The chemical problem on this face of the small ubiquitin-related modifier (SUMO) from Lachnellula is that exposed hydrophobic side chains sit on a sheet among both acidic and basic residues. A binder has to cover the greasy part while accommodating charges of either sign. The candidate here is a 93-residue minibinder. All structures and outcomes below are model predictions, untested by experiment.

Target sequence: MSTNGSSAPESPTAAPVEEPKPKLQAIEVKVKDQHGNELTFKIKKTTPLEKVMNAYCTNKELSRDSLRFFYDGQRLNGKDTPESTFDLEDAADDEVYQIDVMMEQLGGY

Starting binder: SHNYSKSVRKELEKHLRFLENLRRRYKKEKDEADFRDELEIIINFILGSLKRNPDQQEILRKMEEVYKEQGGVGPDLEESIEKYMDFFRSFLQ

In silico complex, binder last:
Amino acid sequence: MSTNGSSAPESPTAAPVEEPKPKLQAIEVKVKDQHGNELTFKIKKTTPLEKVMNAYCTNKELSRDSLRFFYDGQRLNGKDTPESTFDLEDAADDEVYQIDVMMEQLGGY
Amino acid sequence: SHNYSKSVRKELEKHLRFLENLRRRYKKEKDEADFRDELEIIINFILGSLKRNPDQQEILRKMEEVYKEQGGVGPDLEESIEKYMDFFRSFLQ
């Protein structure tokens, strides 16, 4: 007697009611320079912080190589994300995370 | 030890962390010119921060003395980093 080892395939109902809009968990990031000037960016918790750094550089018309970005004293690189960098677990919905940006002083000749 | 407010102490701890992170990276990657430039950048950032905070003007004055004594970043980079770290440690115990 052969038994059919049939796994019941799930037949999901293919009736999309609507394409669900993902609830965006926007992380508000403030980039503050040595003069106290601020720019604010909203990104997802998984977005590489390189996006913030590049947007900052474009806005200020500065070379990425002339800037150094820090969070809470730690030098940041482009691969860091809000998830890997900020303590998101205890954050209020309106929490704003501060990144410090330091500018290389370009010497005159 | 000094009796600075919790807010001031947290800011001084952050300044120390800039320097500790730099020292750690310098020990792993000895690009002397780049790390010398970065130390100067960090010091100027810290000085600017101190200048904006009225309750930190004594710390500013003393840090300016350390800065002047070294000519900014001294000839031995690792020693210079450690002198700035020790400066902030003296306020934190």
């Amino acid at each position: 007697m052969s038994t059919n080892g049939s796994s019941a395939p799930e037949s999901p109902t293919a009736a999309p009611v609507e394409e669900p809009k993902p609830k965006l968990q926007a992380i508000e990031v403030k980039v503050k320079d040595q003069h106290g000037n601020e720019l604010t960016f909203k990104i997802k918790k998984t977005t590489p912080l390189e996006k913030v750094m590049n947007a900052y550089c474009t806005n200020k018309e500065l070379s990425r190589d002339s800037l150094r970005f820090f969070y809470d004293g730690q030098r940041l690189n482009g691969k860091d994300t809000p998830e890997s960098t900020f303590d998101l677990e205890d954050a209020a919905d309106d929490e704003v995370y501060q990144i410090d940006v330091m500018m290389e002083q370009l010497g005159g000749y | 030890s000094h009796n600075y407010s919790k807010s001031v102490r947290k800011e001084l701890e952050k300044h120390l962390r800039f320097l500790e992170n730099l020292r750690r990276r310098y020990k792993k990657e000895k690009d002397e010119a780049d790390f010398r430039d970065e130390l100067e950048i960090i010091i100027n950032f810290i000085l600017g921060s101190l200048k904006r905070n009225p309750d930190q003007q004594e710390i500013l004055r003393k840090m300016e003395e350390v800065y002047k004594e070294q000519g900014g970043v001294g000839p031995d980079l690792e020693e210079s980093i450690e002198k700035y770290m020790d400066f902030f440690r003296s306020f934190l115990q």

The binder starts with two helices against the target. Helix 1 presents K14, R17, F18, N21, R24 and R25, mostly toward the target's D72–R75 loop. Helix 2 presents D34, D37, E38, I41, I42, F45 and R52 to the strands and neighbouring loops. Each design is made from the baseline, meaning the best sequence so far, and compared with it.

## Design 1: R17L

Predicted binding strength for the R17L variant seems far lower than for the baseline. On helix 1, R17 forms a salt bridge with target D72 and hydrogen-bonds to its backbone. A leucine side chain can do neither, which is the likely cause, although the variant has no reliable pose to inspect.

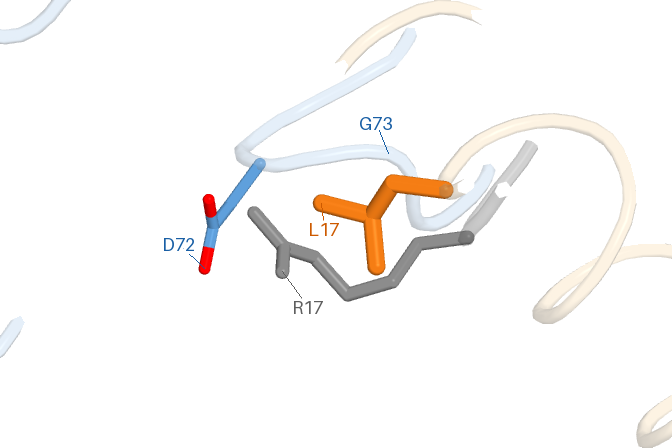
R17L beside target D72 and G73, with the old side chain gray, the new one orange and target residues blue. Throughout, dashed lines are the polar contacts of just the one model drawn; only those that persist from model to model count as bonds in the text.

## Design 2: F18I

The swap is F18I, and the modelled hold on the target is much looser. F18, on helix 1, rests against target F70, G73 and M102. With isoleucine the binder cannot be placed with confidence; presumably a shorter, branched side chain fails to cover what the flat ring covers.

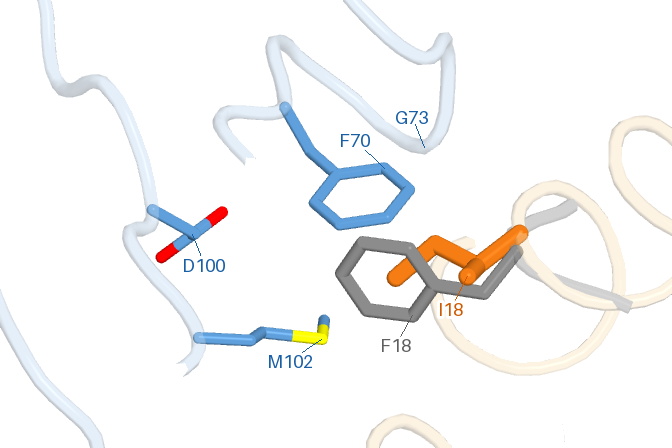
F18I laid onto the baseline pose, with target F70, G73, D100 and M102.

## Design 3: E40Q

For E40Q, the computed call is far better. Neither glutamate nor glutamine at this helix 2 position keeps a lasting contact with the target, so contacts don't explain the gain. Removing a negative charge from an acidic stretch of the binder might ease repulsion within the helix. E40Q joins the baseline.

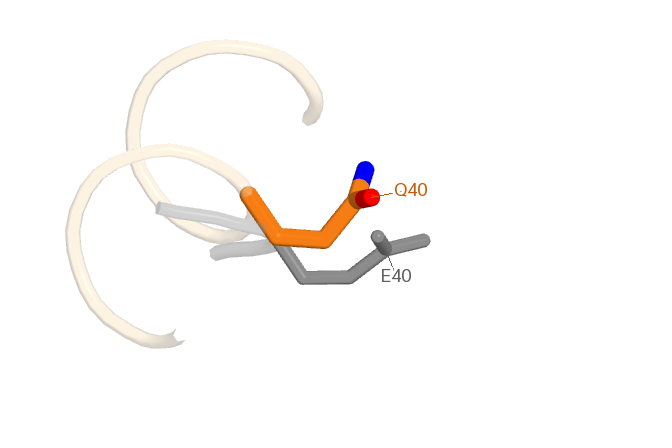
E40Q, with no target residue near enough to be drawn.

## Design 4: R17H

After R17H, predicted binding deteriorates. The salt bridge to target D72 disappears, and histidine only grazes D72 and G73. Being shorter and mostly uncharged, it probably cannot stand in for arginine at this acidic loop, and R17 stays.

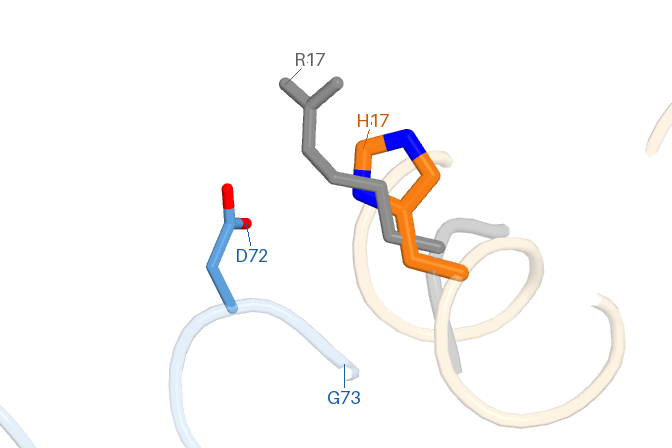
R17H next to target D72 and G73.

## Design 5: R25E

R25E is predicted to be roughly affinity-neutral. R25, on helix 1, lies against target R75, so reversing its charge might seem attractive. However, the glutamate finds no steady partner. Binder N21 gains a hydrogen bond to the backbone of target G73, while binder D34 loses its salt bridge to target R68 and binder I42 comes off target F70. These changes may cancel, and the swap is not kept.

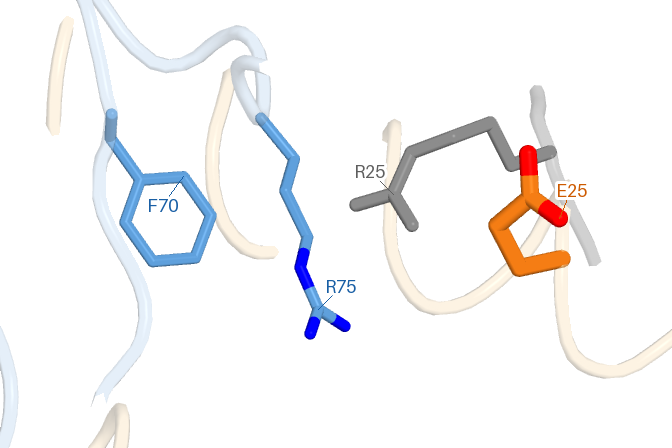
R25E with target F70 and R75.

## Design 6: F45Y and L47F

F45Y with L47F is a predicted regression from the baseline. Both sit on helix 2. Y45 keeps the ring's packing against target Q34, D100 and M102 and adds a hydrogen bond to D100, while position 47 has no stable target contact before or after. Binder K14 also stops leaning on target D72. Either swap could be responsible, but an added hydrogen bond evidently does not guarantee a better design.

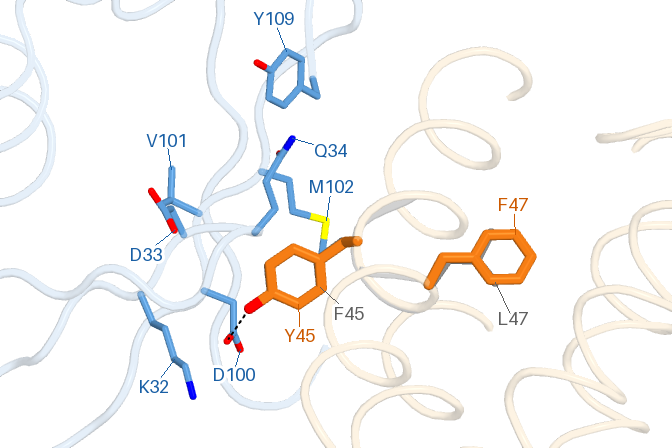
F45Y and L47F with target residues including Q34, D100, M102 and Y109.

## Design 7: F18V

With F18V, computed binding strength seems far below the baseline's. In the baseline, F18 touches target F70, G73, D100 and M102, whereas the variant yields no dependable pose. Valine is smaller than isoleucine and not well suited to helices, so lost packing is again a plausible cause, perhaps compounded by a less stable helix.

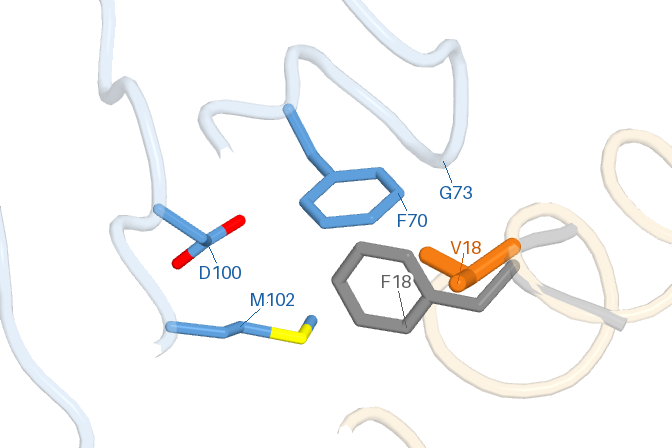
F18V superimposed on the baseline pose, with target F70, G73, D100 and M102.

## Design 8: R17N

The change is R17N, and its predicted effect is a much looser hold. Asparagine merely brushes target D72 and G73, the salt bridge is gone, and binder I42 loses contact with target F70. Polarity alone appears insufficient at position 17, where reach and positive charge probably both matter.

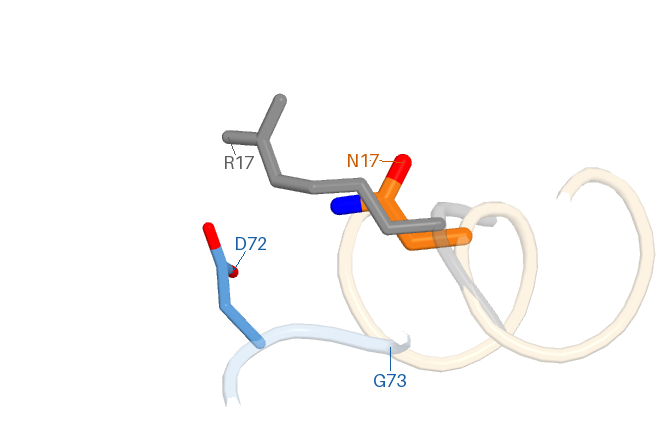
R17N beside target D72 and G73.

## Design 9: R17Y and F18L

For R17Y plus F18L, the modelled call is far worse. The pair removes both the charge that meets target D72 and the ring that covers target F70 and M102, and no trustworthy pose emerges. That fits the single swaps at these positions, though the blame cannot be divided here.

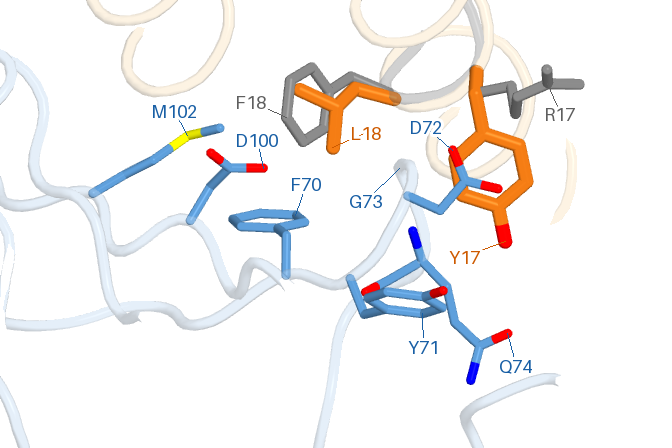
R17Y and F18L laid onto the baseline pose, with target F70 through Q74, D100 and M102.

## Design 10: R52G

Binding is expected to deteriorate after R52G. On helix 2, R52 hydrogen-bonds to the backbone of target Q34 and rests on H35. Glycine keeps none of this, and binder K14 and I42 also lose their packing on target D72 and F70, respectively. The arginine likely tethers this end of the helix, which glycine may also make more flexible.

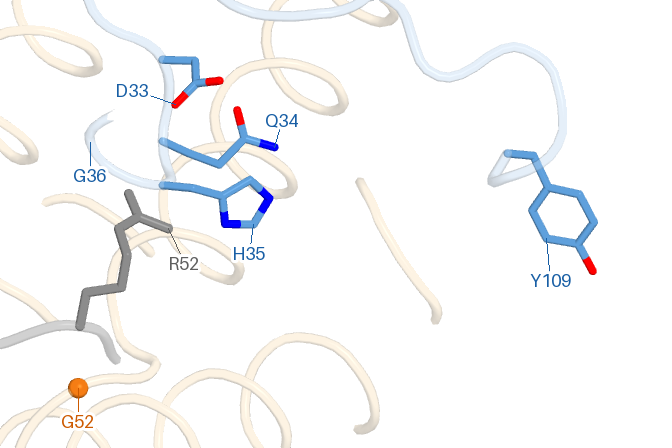
R52G with target D33, Q34, H35, G36 and Y109.

## Design 11: F18M and F45Y

F18M with F45Y comes out as a large predicted regression. The original rings both lie against target D100 and M102, but the variant's placement is too uncertain to assign new contacts. Flexible methionine may be a poor substitute for F18, although this design does not separate its effect from that of Y45.

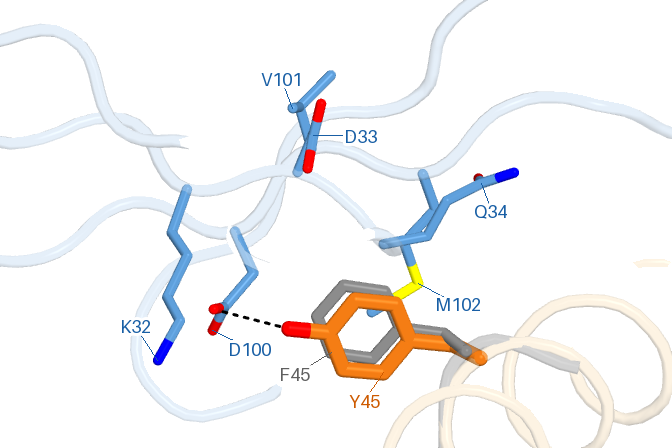
F45Y with target K32, D33, Q34 and D100 through M102.

## Design 12: D37K

Predicted binding strength for the D37K variant seems higher than for the baseline. D37, on helix 2, holds a negative charge close to target E104, whereas lysine settles against that glutamate. The likely benefit is that repulsion gives way to charge complementarity. The baseline now carries E40Q and D37K.

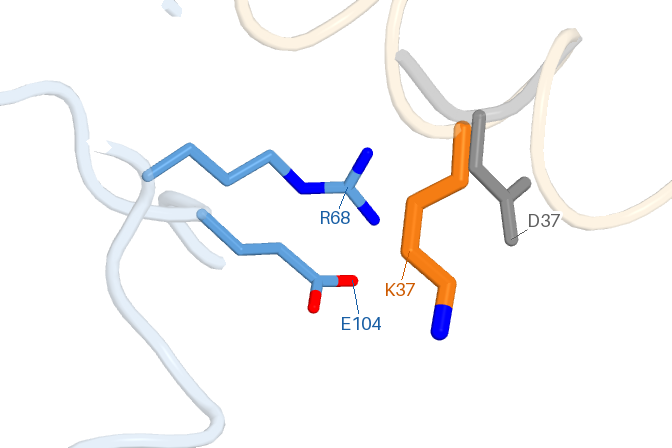
D37K near target R68 and E104.

## Design 13: K14Y and I41D

The swaps are K14Y and I41D, and the computed hold is far looser. On helix 1, Y14 still touches target D72 but trades lysine's salt bridge with D100 for packing and a hydrogen bond. On helix 2, D41 forms a salt bridge with target R68, gives up isoleucine's contact with M102 and lies against the acidic E104.

Binder R17 and N21 also lose hydrogen bonds to the backbone of target D72 and R75, despite some new contacts nearby. Putting a charge into a hydrophobic seat is a plausible cost, but neither swap is tested alone.

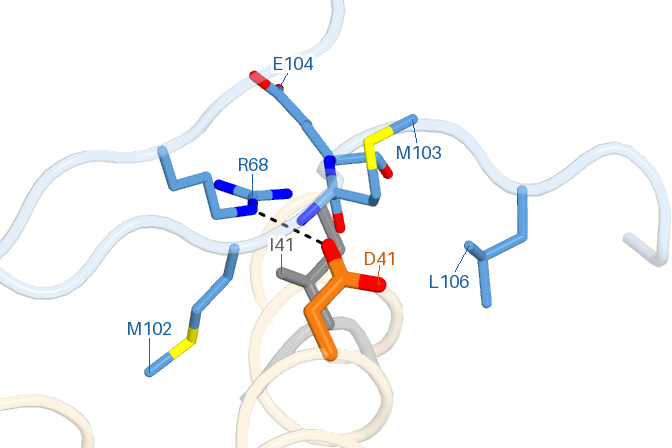
I41D with target R68, M102, M103, E104 and L106.

## Design 14: I42Y

For I42Y, the predicted call is far worse. I42, on helix 2, fits against target F70 and M102, and tyrosine retains only M102. Binder E38 picks up F70, but F18 loses target D100 and M102, and R17 loses its hydrogen bond to the D72 backbone. The bigger ring seems to disturb the seating of helix 1.

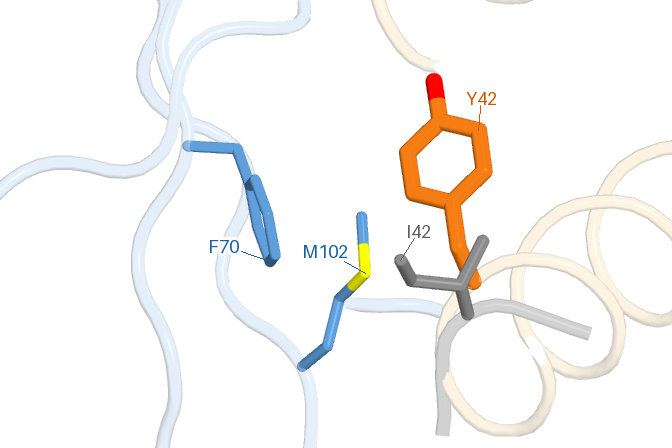
I42Y with target F70 and M102.

## Design 15: R52G

With R52G made on the baseline containing K37, modelled binding again deteriorates. R52's hydrogen bond to the target Q34 backbone goes, along with its packing on H35 and G36. Elsewhere, binder N21 switches backbone partners from target R75 to G73, Q40 reaches target L106, and I42 leaves target F70. A loss in both backgrounds strengthens the case for keeping arginine.

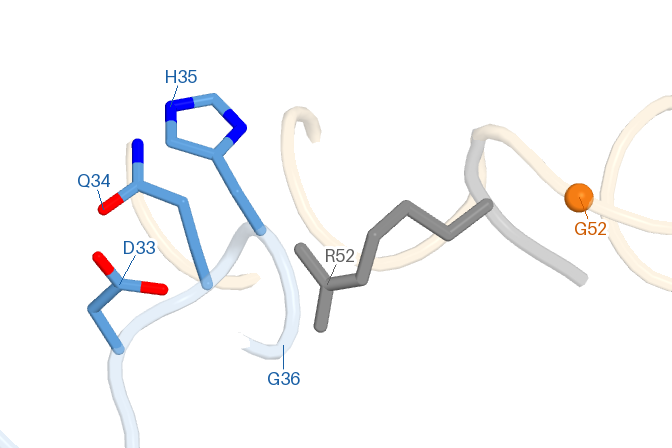
R52G beside target D33, Q34, H35 and G36.

## Design 16: I41Y

I41Y is predicted to be affinity-reducing. Tyrosine keeps isoleucine's contacts with target R68, M102 and E104, adds M103 and hydrogen-bonds to the S66 backbone. Among the shifts elsewhere, binder K37 stops packing against E104, and N21 loses its hydrogen bond to the target R75 backbone. The larger residue may gain its contacts at the expense of others, and I41 stays.

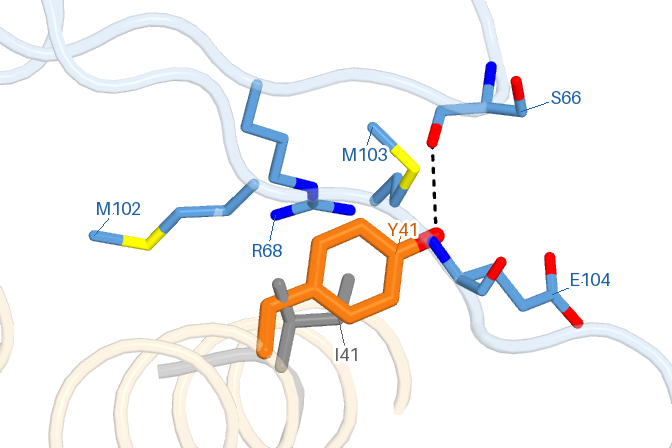
I41Y with target S66, R68, M102, M103 and E104.

## Design 17: D34S and S49V

D34S with S49V is a predicted improvement on the baseline. Both are on helix 2. V49 packs against target Q34, which serine hardly reaches, and binder F45 gains contact with target V101. Meanwhile, S34 gives up the salt bridge to target R68, binder E38 also lets go of R68, and R52 comes near the like-charged target K32.

Better packing may outweigh the lost ion pairs, which are often worth little when exposed to water. Neither swap can be credited alone, and both are carried forward.

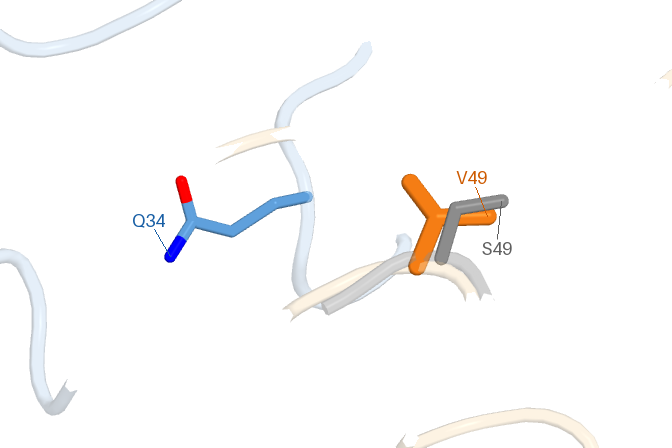
S49V beside target Q34.

## Design 18: I41V and L47M

With I41V and L47M, computed binding strength seems about level with the baseline. The smaller V41 still meets target R68, M102 and E104. M47 reaches target Y109, where leucine has no steady contact, and binder E38 regains packing against R68. The swaps may be individually harmless or may offset each other, and the baseline is unchanged.

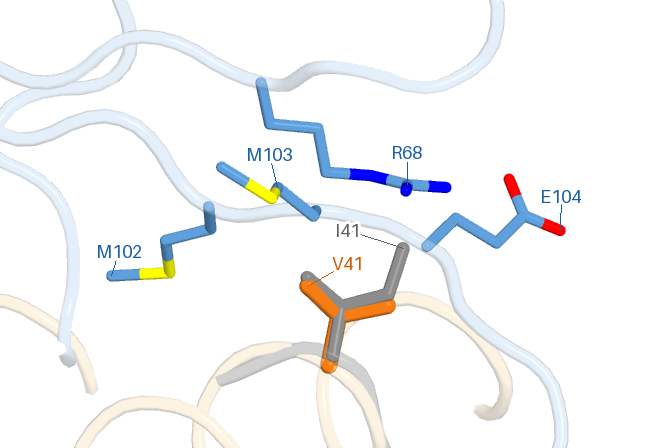
I41V with target R68, M102, M103 and E104.

## What the predictions favor

The best overall is design 17, carrying D34S, D37K, E40Q and S49V. It is predicted to bind far better than the start, with a confidently modelled interface.

Final binder: SHNYSKSVRKELEKHLRFLENLRRRYKKEKDEASFRKELQIIINFILGVLKRNPDQQEILRKMEEVYKEQGGVGPDLEESIEKYMDFFRSFLQ

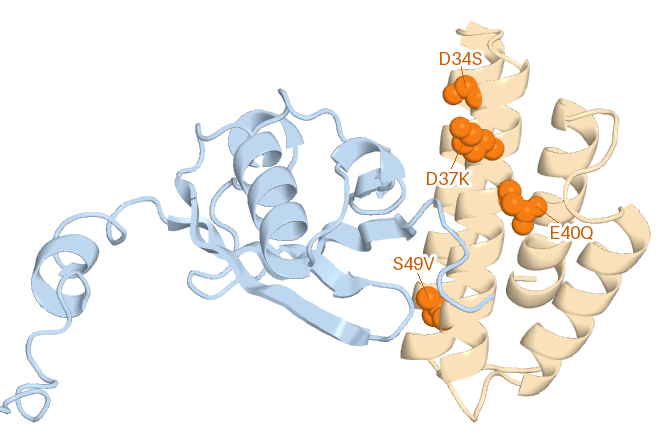
The final complex, with the target pale blue, the binder pale orange and side chains that differ from the start as orange spheres.

The predictions favor a closely fitted hydrophobic centre over target F70 and M102, built from binder F18, I41, I42 and F45. Position 18 prefers phenylalanine to the branched aliphatic residues tried alone. Positions 41 and 42 prefer isoleucine to tyrosine, and valine is tolerated at 41 alongside L47M. Phenylalanine remains the choice at 45, although tyrosine is only tried there with other swaps.

Around that centre, the favored binder pairs long charged side chains with opposite charges on the target. The evidence is strongest for R17 at target D72, followed by K37, which forms a salt bridge with target E104 in the final model. Binder K14 pairs with target D100, E38 pairs with target R75, and N21 hydrogen-bonds to target Q74, though none is probed alone. At the target's Q34 loop, the predictions favor R52, and V49 in combination with S34. They also prefer glutamine to glutamate at binder position 40, despite its lack of steady contact.

The things to avoid are shortening and neutralising R17, removing the F18 ring, crowding positions 41 and 42, cutting R52 back to glycine, and placing acidic side chains beside target E104.